The starting design was an antibody Fv directed at a single-strand DNA-binding protein from Aquabacterium. All effects on binding described here, like the structures behind them, were computed rather than measured.

Target sequence: MGIESTVIGNMLTNPERRIVKVRGEDTTVTEFRVMADVYKRDDNDQLVQDEQKSEPVQVSVWNEKLGEEIARHFKAGCRLIIIGTQTIQTWQKDGQNHYQVQINAAAVGLVPYRIDRIEFRQKREASTSDQQAA

Starting design: VH: EVQLVESGGGLVQPGGSLRLSCAASGYTDKYYHLHWVRQAPGKGLEWVGYNIPNFGETNYNEKFKGRFTISSDKSKNTAYLQMNSLRAEDTAVYYCSRWDIDSDPYYWGQGTLVTVSS VL: DIQMTQSPSSLSASVGDRVTITCRASQAIYENLAWYQQKPGKAPKLLIYSASRLQTGVPSRFSGSGSGTDFTLTISSLQPEDFATYYCQEDLSNSLTFGQGTKVEIK

Folding the sequences together gives this model.
Amino acid sequence: MGIESTVIGNMLTNPERRIVKVRGEDTTVTEFRVMADVYKRDDNDQLVQDEQKSEPVQVSVWNEKLGEEIARHFKAGCRLIIIGTQTIQTWQKDGQNHYQVQINAAAVGLVPYRIDRIEFRQKREASTSDQQAA
Amino acid sequence: EVQLVESGGGLVQPGGSLRLSCAASGYTDKYYHLHWVRQAPGKGLEWVGYNIPNFGETNYNEKFKGRFTISSDKSKNTAYLQMNSLRAEDTAVYYCSRWDIDSDPYYWGQGTLVTVSS
Amino acid sequence: DIQMTQSPSSLSASVGDRVTITCRASQAIYENLAWYQQKPGKAPKLLIYSASRLQTGVPSRFSGSGSGTDFTLTISSLQPEDFATYYCQEDLSNSLTFGQGTKVEIK
């Protein structure tokens, strides 16, 4: 349970995929960090990015197909719009409290800076489950 | 153009310590990974770890955890590799390599030689 | 951890030959693979990124192919300046995992 959030920022680390157990079943989650924009109002009441403040946000993608496509195509440096449920993860290490802002992403959008071309893969036929090497 | 200059290499006895520096010139206000990669004489390339300067993010090859520490000083545009408890097998040329998160491929320094011998 | 295995470890070829070097990842890395050239006493130089994309300034005789776990660097017509050691490097994880290298010698 958490707050619905929209995070805009740059992907800081390449996506990593790992297997976790959820209710006894293996699930692949895709994780990465985003350096989220922080905004403030200036003396002219204009909304500007506070470049002295950035918020690292841990992103988890539990939809396995979406996560695979993110891991395949998105790298550190991508500018993203992330919509999902925000939570705060806490833990203790060496007697110190640690906090991590986390978002469970429902959607991940690419802000298309530096895209030279978008080319879509040919659709798979919807017949039997043929398996091909990647 | 980004230029990277490693320094701090030299001769050190086993069990000793040494701090390498990687000074960057050229300006960017973008995020980047700064990697350390080493190459023993006649051997291949081995990744040591990286940090993301200005944000303190650090990741290490498990082989070096506890002995090597990567840090940076954003005011000097310089990354550091602190090497402790050095062993003969740590003898290598140490490179820093920078990957700009929002641009093209890695820049490499020319390397600095570390020799660990009695 | 992702392991990268190159083949062959070394080869000898004549100027003008077609040279092929292969690289296998221990798990699927899609197209997240780079190829580097390193000459003695020099830092590695990027040739190919994203498995098949040619880095700016690299001659068109170099090409890369592959996806998933199996990748190939091809030099279509070997030149004297291509004497070097070649490394593949996975670009999926946040580490830089290199293959062990392939030394190309000119006969």
């Amino acid at each position: 349970m958490g707050i619905e959030s929209t995070v805009i920022g740059n992907m800081l680390t390449n996506p990593e995929r790992r297997i976790v157990k959820v209710r006894g079943e293996d699930t692949t989650v895709t994780e990465f960090r985003v350096m989220a924009d922080v905004y403030k109002r200036d003396d002219n009441d204009q909304l500007v990015q506070d470049e002295q403040k950035s918020e690292p946000v841990q992103v988890s993608v539990w939809n396995e197909k979406l996560g695979e496509e993110i891991a395949r195509h998105f790298k550190a440096g991508c500018r993203l719009i992330i919509i999902g449920t925000q939570t705060i993860q806490t833990w203790q290490k060496d007697g110190q409290n640690h906090y991590q802002v986390q978002i469970n992403a429902a959607a991940v959008g690419l802000v298309p800076y530096r895209i030279d071309r978008i080319e879509f893969r040919q659709k798979r036929e919807a017949s039997t489950s043929d398996q091909q090497a990647a | 153009e980004v230029q990277l200059v490693e320094s701090g290499g030299g001769l050190v006895q086993p069990g000793g310590s040494l701090r390498l520096s990687c000074a960057a010139s050229g300006y960017t206000d973008k995020y980047y990974h700064l990697h350390w990669v080493r190459q023993a004489p006649g051997k291949g390339l081995e990744w040591v770890g990286y940090n993301i300067p200005n944000f303190g993010e650090t990741n290490y090859n498990e082989k070096f955890k506890g002995r090597f520490t990567i840090s940076s000083d954003k005011s000097k545009n310089t990354a550091y590799l602190q090497m402790n408890s050095l062993r003969a097998e740590d003898t290598a040329v140490y490179y820093c390599s920078r990957w700009d998160i929002d641009s093209d491929p890695y820049y490499w320094g020319q390397g600095t030689l570390v020799t660990v011998s009695s | 951890d992702i392991q990268m295995t190159q083949s062959p470890s070394s080869l000898s070829a004549s100027v003008g030959d077609r040279v092929t070097i292969t690289c296998r990842a221990s798990q699927a890395i899609y197209e997240n693979l780079a190829w580097y050239q390193q000459k003695p006493g020099k830092a590695p130089k990027l040739l190919i990124y994203s498995a098949s994309r040619l880095q700016t300034g690299v001659p068109s005789r170099f090409s890369g192919s592959g996806s998933g776990t199996d990748f190939t660097l091809t030099i279509s017509s070997l030149q004297p300046e291509d004497f070097a050691t070649y490394y593949c490097q996975e670009d999926l994880s946040n580490s830089l995992t290199f293959g062990q290298g392939t030394k190309v010698e000119i006969k």

Heavy- and light-chain residues carry the prefixes H: and L:, target residues have none, and numbering is sequential along each chain rather than by an antibody scheme.

The heavy chain gathered around target loop residue L12. H:Y31 lay against N10, L12 and M35, H:I52 touched L12, and H:H33 hydrogen-bonded to its backbone. H:F55 met M35, and H:E57 formed a salt bridge with R33. In CDR-H3, H:W99 and H:I101 covered A76 and G77, respectively, while H:D102 made a backbone hydrogen bond to R114.

In the light chain, L:Y30 and L:E31 engaged helix residue R72, L:N32 and L:D91 bonded to K75, and L:D91, L:S93 and L:N94 bonded to N14. L:N94 also reached T13 and E16.

## Mutant 1

L:N32P was predicted to bind far more weakly than the starting design. The CDR-L1 asparagine had hydrogen-bonded to K75, and with proline no reliable pose emerged. Proline lacks a polar side chain and restricts the backbone, so it may have distorted the loop. The edit was dropped.

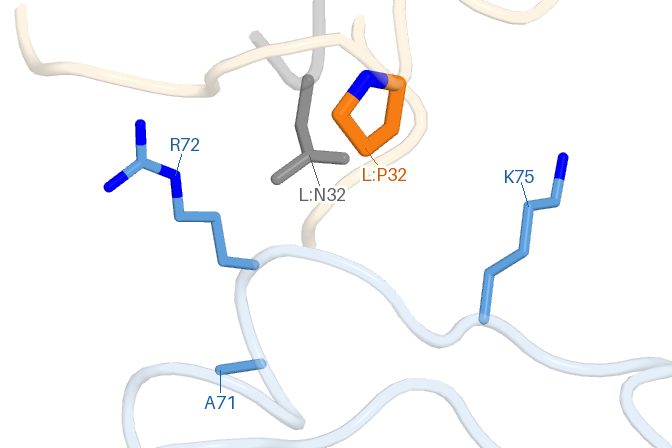
L:N32P beside A71, R72 and K75, with the old side chain gray, the new one orange and target residues blue. These views use one predicted model apiece and draw its polar contacts as dashes; the text follows the consensus of the predictions, so the two can differ.

## Mutant 2

H:I52L+H:I101F+L:N32G was predicted to be neutral and was not kept. H:L52 preserved the L12 contact, while H:F101 extended from G77 to A76 and gained a backbone hydrogen bond to R114. L:G32 made no lasting contact, and L:D91 lost its backbone bond to K75. Heavy-chain gains may have offset light-chain losses.

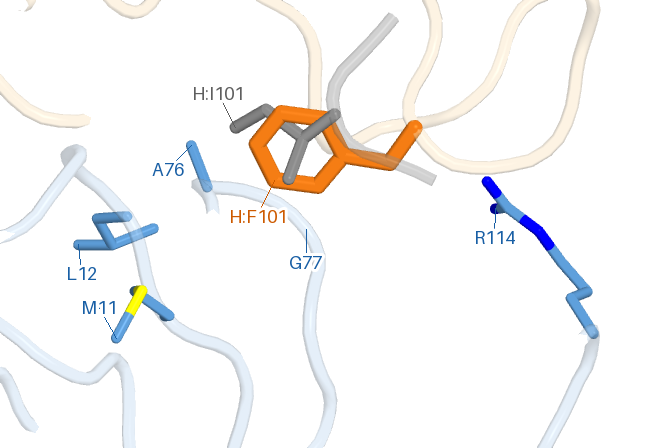
H:I101F with M11, L12, A76, G77 and R114.

## Mutant 3

H:I101V+L:Y30N was a poorer predicted binder and was discarded. The original side chains had rested against G77 and R72, respectively, and the mutant could not be placed with confidence. Both replacements were smaller, suggesting lost packing, although neither could be blamed individually.

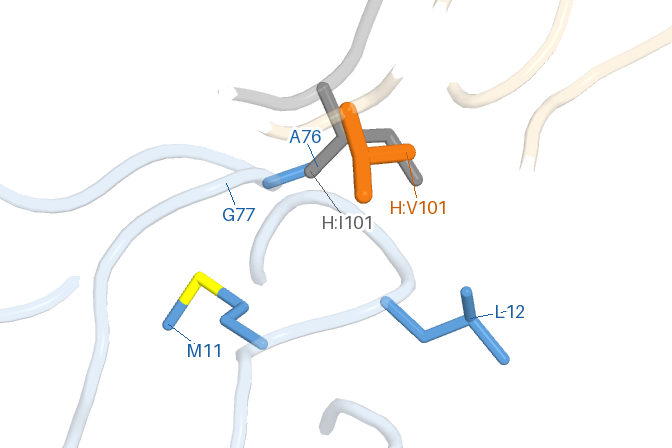
H:I101V with M11, L12, A76 and G77.

## Mutant 4

H:Y31F+H:I101M was predicted to bind more tightly and became the working design. Without its hydroxyl, the CDR-H1 ring kept L12 but exchanged N10 and M35 for G77. H:M101 touched C78 instead of G77, and H:E57 gained contact with L12. Flexible methionine plausibly suited this patch of small residues, but the edits were not separated.

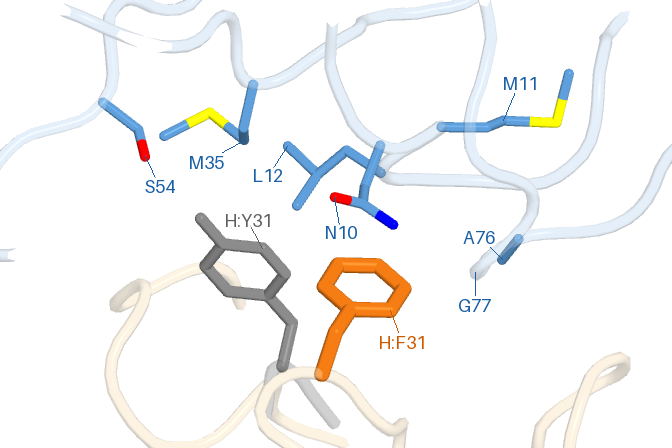
H:Y31F with N10, L12, M35 and G77.

## Mutant 5

L:N32E was predicted to be deleterious and was set aside. The hydrogen bond to K75 became a salt bridge, a seemingly favorable exchange that did not explain the result. In this pose, the cost of stripping water from a carboxylate near L:E31 and L:D91 may have outweighed the attraction.

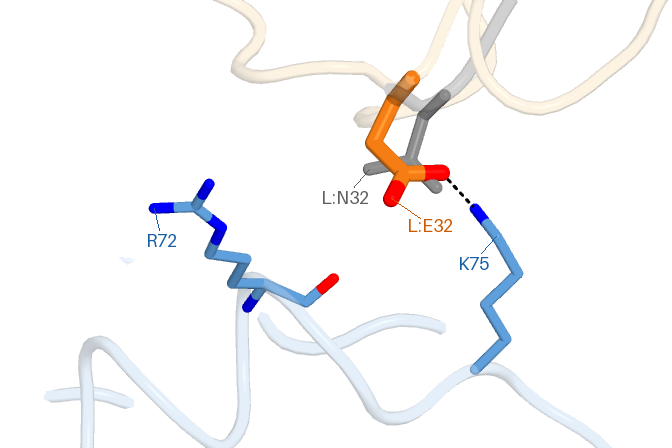
L:N32E with R72 and K75.

## Mutant 6

H:E57W was predicted to stabilize the complex and was carried forward. The CDR-H2 glutamate had touched L12 and paired with R33. Tryptophan gave up the salt bridge but spread across L12, R33, M35 and P56. Elsewhere, H:F31 reached M35 and H:F55 reached E51, while H:D102 lost its packing against R114. A broad ring apparently served this largely nonpolar patch better than a charge.

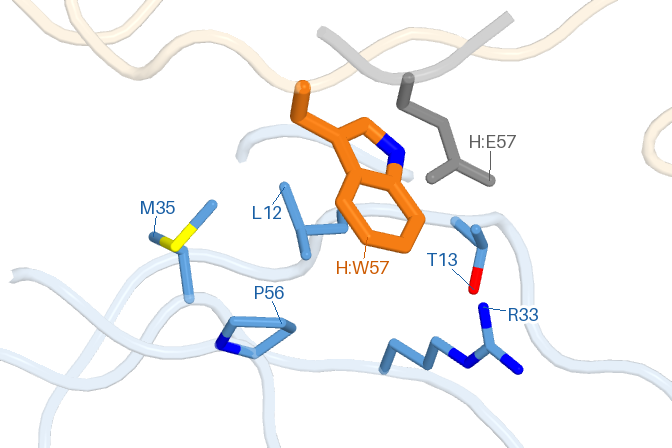
H:E57W with L12, T13, R33, M35 and P56.

## Mutant 7

H:D102L+L:Y30W was expected to be a stronger binder and became the working design. H:D102 had only grazed G77 and R114, whereas leucine made a backbone hydrogen bond to R114. L:Y30 had hydrogen-bonded to E68 and leaned on R72; tryptophan lost that bond but lay along E68, A71 and R72. H:W57 also gained T13. Wider coverage of the helix may have helped, though either edit could have been responsible.

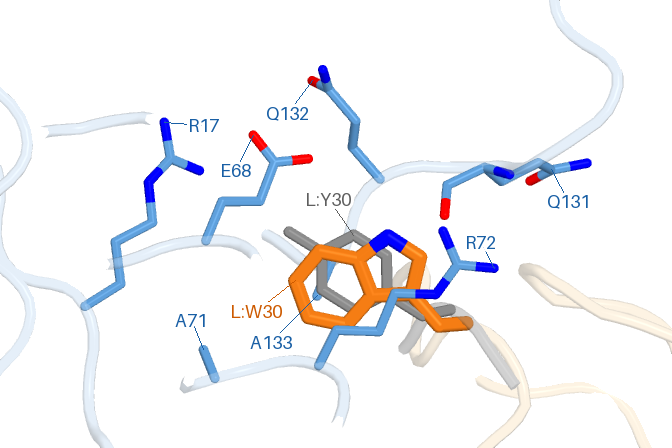
L:Y30W with E68, A71 and R72.

## Mutant 8

H:F55V+L:N32D was predicted to destabilize the complex severely and was not retained. Of the phenylalanine's contacts with M35, Q49, E51 and S54, valine kept only M35. L:N32 had by now bonded to both K75 and the R72 backbone; aspartate formed a salt bridge with K75 but lost the backbone bond. The H:K74 salt bridge to E51 and the L:W30 contact with E68 also disappeared, suggesting that both chains had loosened.

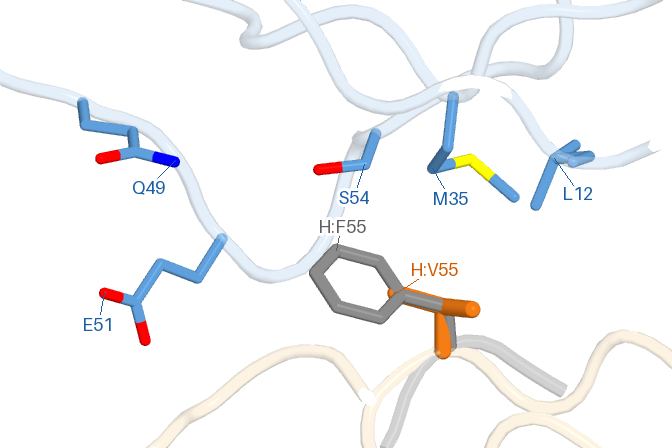
H:F55V with M35, Q49, E51 and S54.

## Mutant 9

L:S93T was predicted to be neutral, so serine stayed. Both residues made the same backbone hydrogen bond from CDR-L3 to N14, which presumably depended little on the side chain.

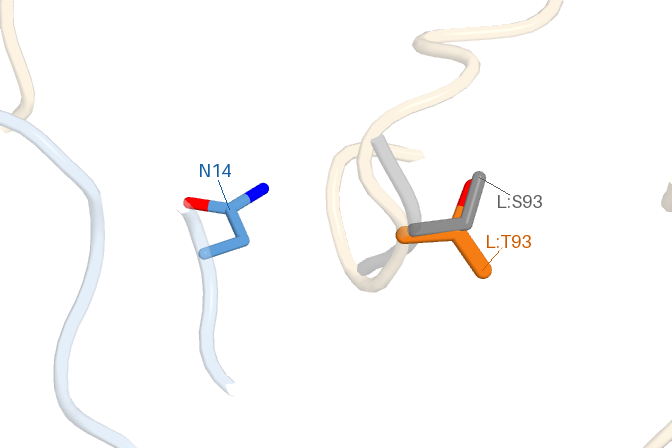
L:S93T with N14.

## Mutant 10

L:N32D alone was a much poorer predicted binder and was dropped. Aspartate again paired with K75 and lost the bond to the R72 backbone. Unlike an amide, a carboxylate cannot donate a hydrogen bond, which probably mattered in this pose. This edit was therefore sufficient for a loss like that of mutant 8, leaving the effect of H:F55V uncertain.

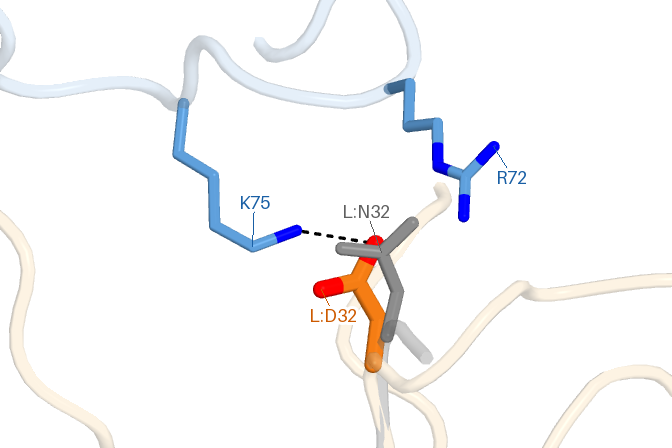
L:N32D with R72 and K75.

## Mutant 11

H:F31Y+H:F55V+L:N32D was predicted to bind more tightly and became the working design. The pose shifted. The restored H:Y31 touched L12 and M35 rather than N10, L12 and G77. H:V55 also settled against L12 and M35, giving up Q49, E51 and S54, and L:D32 held only a salt bridge with K75. H:W99 gained N14 and A76, and H:M101 gained L12. Meanwhile, H:H33 left A76, H:W57 left L12, and H:Y50 lost a bond to the L12 backbone.

Only H:F31Y distinguished this mutant from mutant 8, so tyrosine reversed the outcome in that background. It may have favored a pose that accommodated the valine and aspartate.

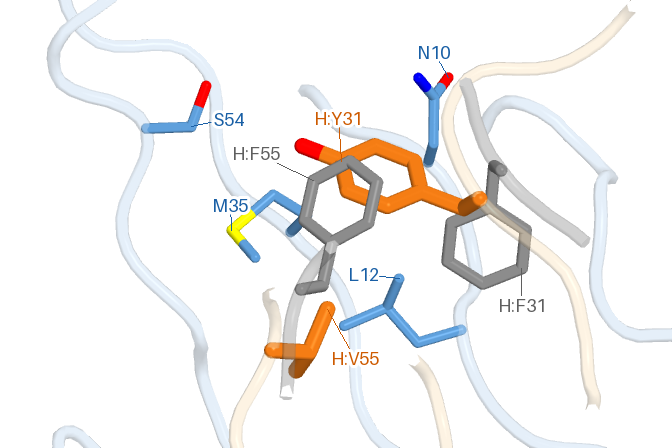
H:F31Y and H:F55V with N10, L12, M35 and S54, the old binder laid onto the new pose.

## Mutant 12

H:W57I+H:M101L+L:W30Y was expected to be a weaker binder and was discarded. H:I57 added L12 and T13 to the R33 contact, H:L101 traded G77 for a backbone bond to R114, and L:Y30 kept R72 but lost E68. H:K30 gained a salt bridge with E51, H:V55 gained P56, and H:L102 gained N10. However, H:V55 left L12, and H:W99 left N14 and A76. These central losses may have outweighed the gains, with no single edit implicated.

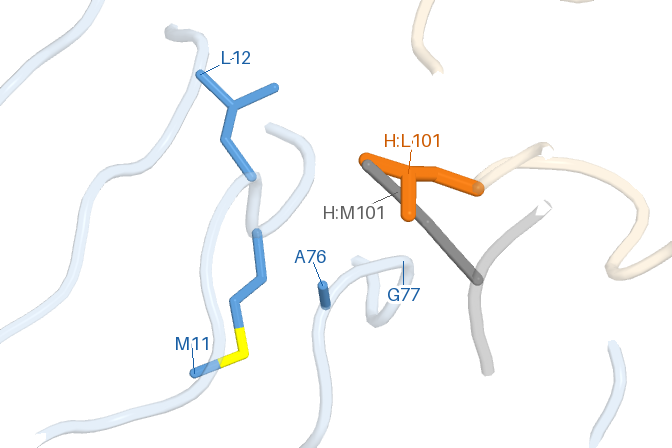
H:M101L with M11, L12, A76 and G77.

## Mutant 13

L:S93T, now in the shifted pose, left predicted binding essentially unchanged and was not adopted. The backbone bond to N14 persisted, and the extra methyl group found no new partner.

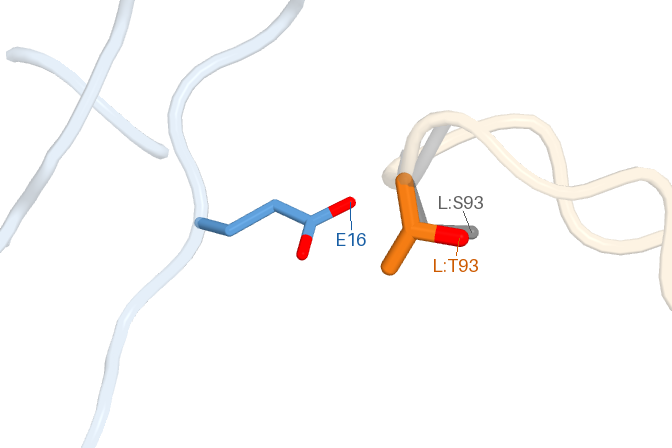
L:S93T with E16.

## Mutant 14

H:Y31I+L:N94L was predicted to be strongly deleterious and was dropped. No dependable pose was obtained. H:Y31 had covered L12 and M35, while L:N94 had nestled against T13, N14 and E16, hydrogen-bonding to E16 and the N14 backbone. Leucine could not reproduce an amide's bonds and isoleucine lacked the ring, so either loss might have been decisive.

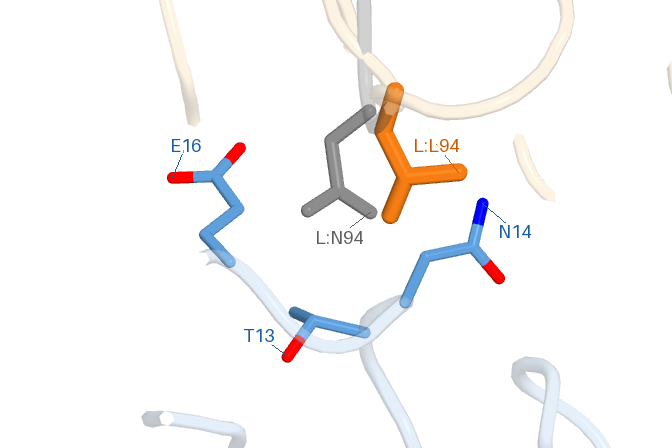
L:N94L with T13, N14 and E16, the mutant laid onto the earlier design's pose.

## Mutant 15

H:D29P+L:S93T was predicted to bind about as tightly as the working design, which remained unchanged. Neither aspartate nor proline at this CDR-H1 position touched the target consistently, and L:T93 kept the N14 bond. Proline was apparently tolerated here.

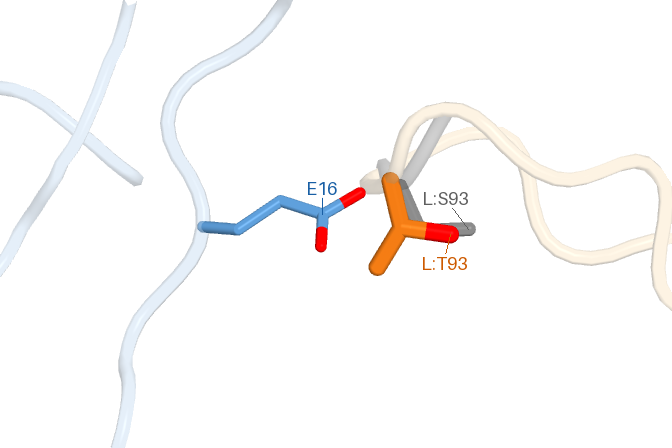
L:S93T with E16.

## Mutant 16

H:I52D+L:N94K was predicted to bind far more weakly and was not kept. The mutant had no credible pose. Aspartate put a charge where isoleucine had met nonpolar L12. Lysine could in principle have paired with E16, but was perhaps too long to replace the asparagine's bonds to N14 and E16. Their separate effects remained unknown.

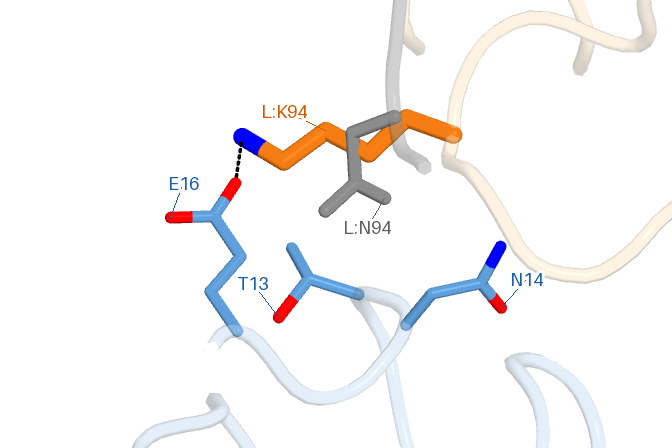
L:N94K with T13, N14 and E16.

## Final design and target preferences

Mutant 11 was the best design overall and a far better predicted binder than the start, with a confidently modelled interface. It carried H:F55V+H:E57W+H:I101M+H:D102L+L:Y30W+L:N32D, with H:Y31 restored.

Final design: VH: EVQLVESGGGLVQPGGSLRLSCAASGYTDKYYHLHWVRQAPGKGLEWVGYNIPNVGWTNYNEKFKGRFTISSDKSKNTAYLQMNSLRAEDTAVYYCSRWDMLSDPYYWGQGTLVTVSS VL: DIQMTQSPSSLSASVGDRVTITCRASQAIWEDLAWYQQKPGKAPKLLIYSASRLQTGVPSRFSGSGSGTDFTLTISSLQPEDFATYYCQEDLSNSLTFGQGTKVEIK

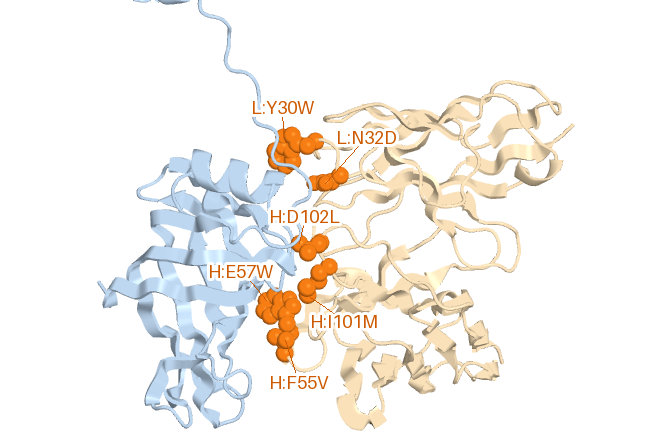
The whole final complex, with the target pale blue, the binder pale orange and side chains that differ from the start as orange spheres.

The predictions favored nonpolar and aromatic side chains around L12 and M35, supplied by H:Y31, H:I52 and H:V55, with H:H33 bonding to the L12 backbone. Against R33, tryptophan at H:57 was preferred to glutamate. The K75–C78 stretch was covered by H:W99, H:M101 and H:L102, with H:D104 pairing with R114, and L:W30 lay against the helix at E68 and R72. Several of these choices were supported only in combination.

On the polar side, the predictions favored keeping L:N94 against N14 and E16, while L:93 accepted serine or threonine. K75 was held by L:D91 and L:D32, but the latter was favored only alongside H:Y31 and H:V55. Changes to avoid, by these predictions, were proline at L:32, an acid introduced there on its own, and combinations that replaced L:N94, put charge against L12, or shrank the side chains at H:101 and L:30.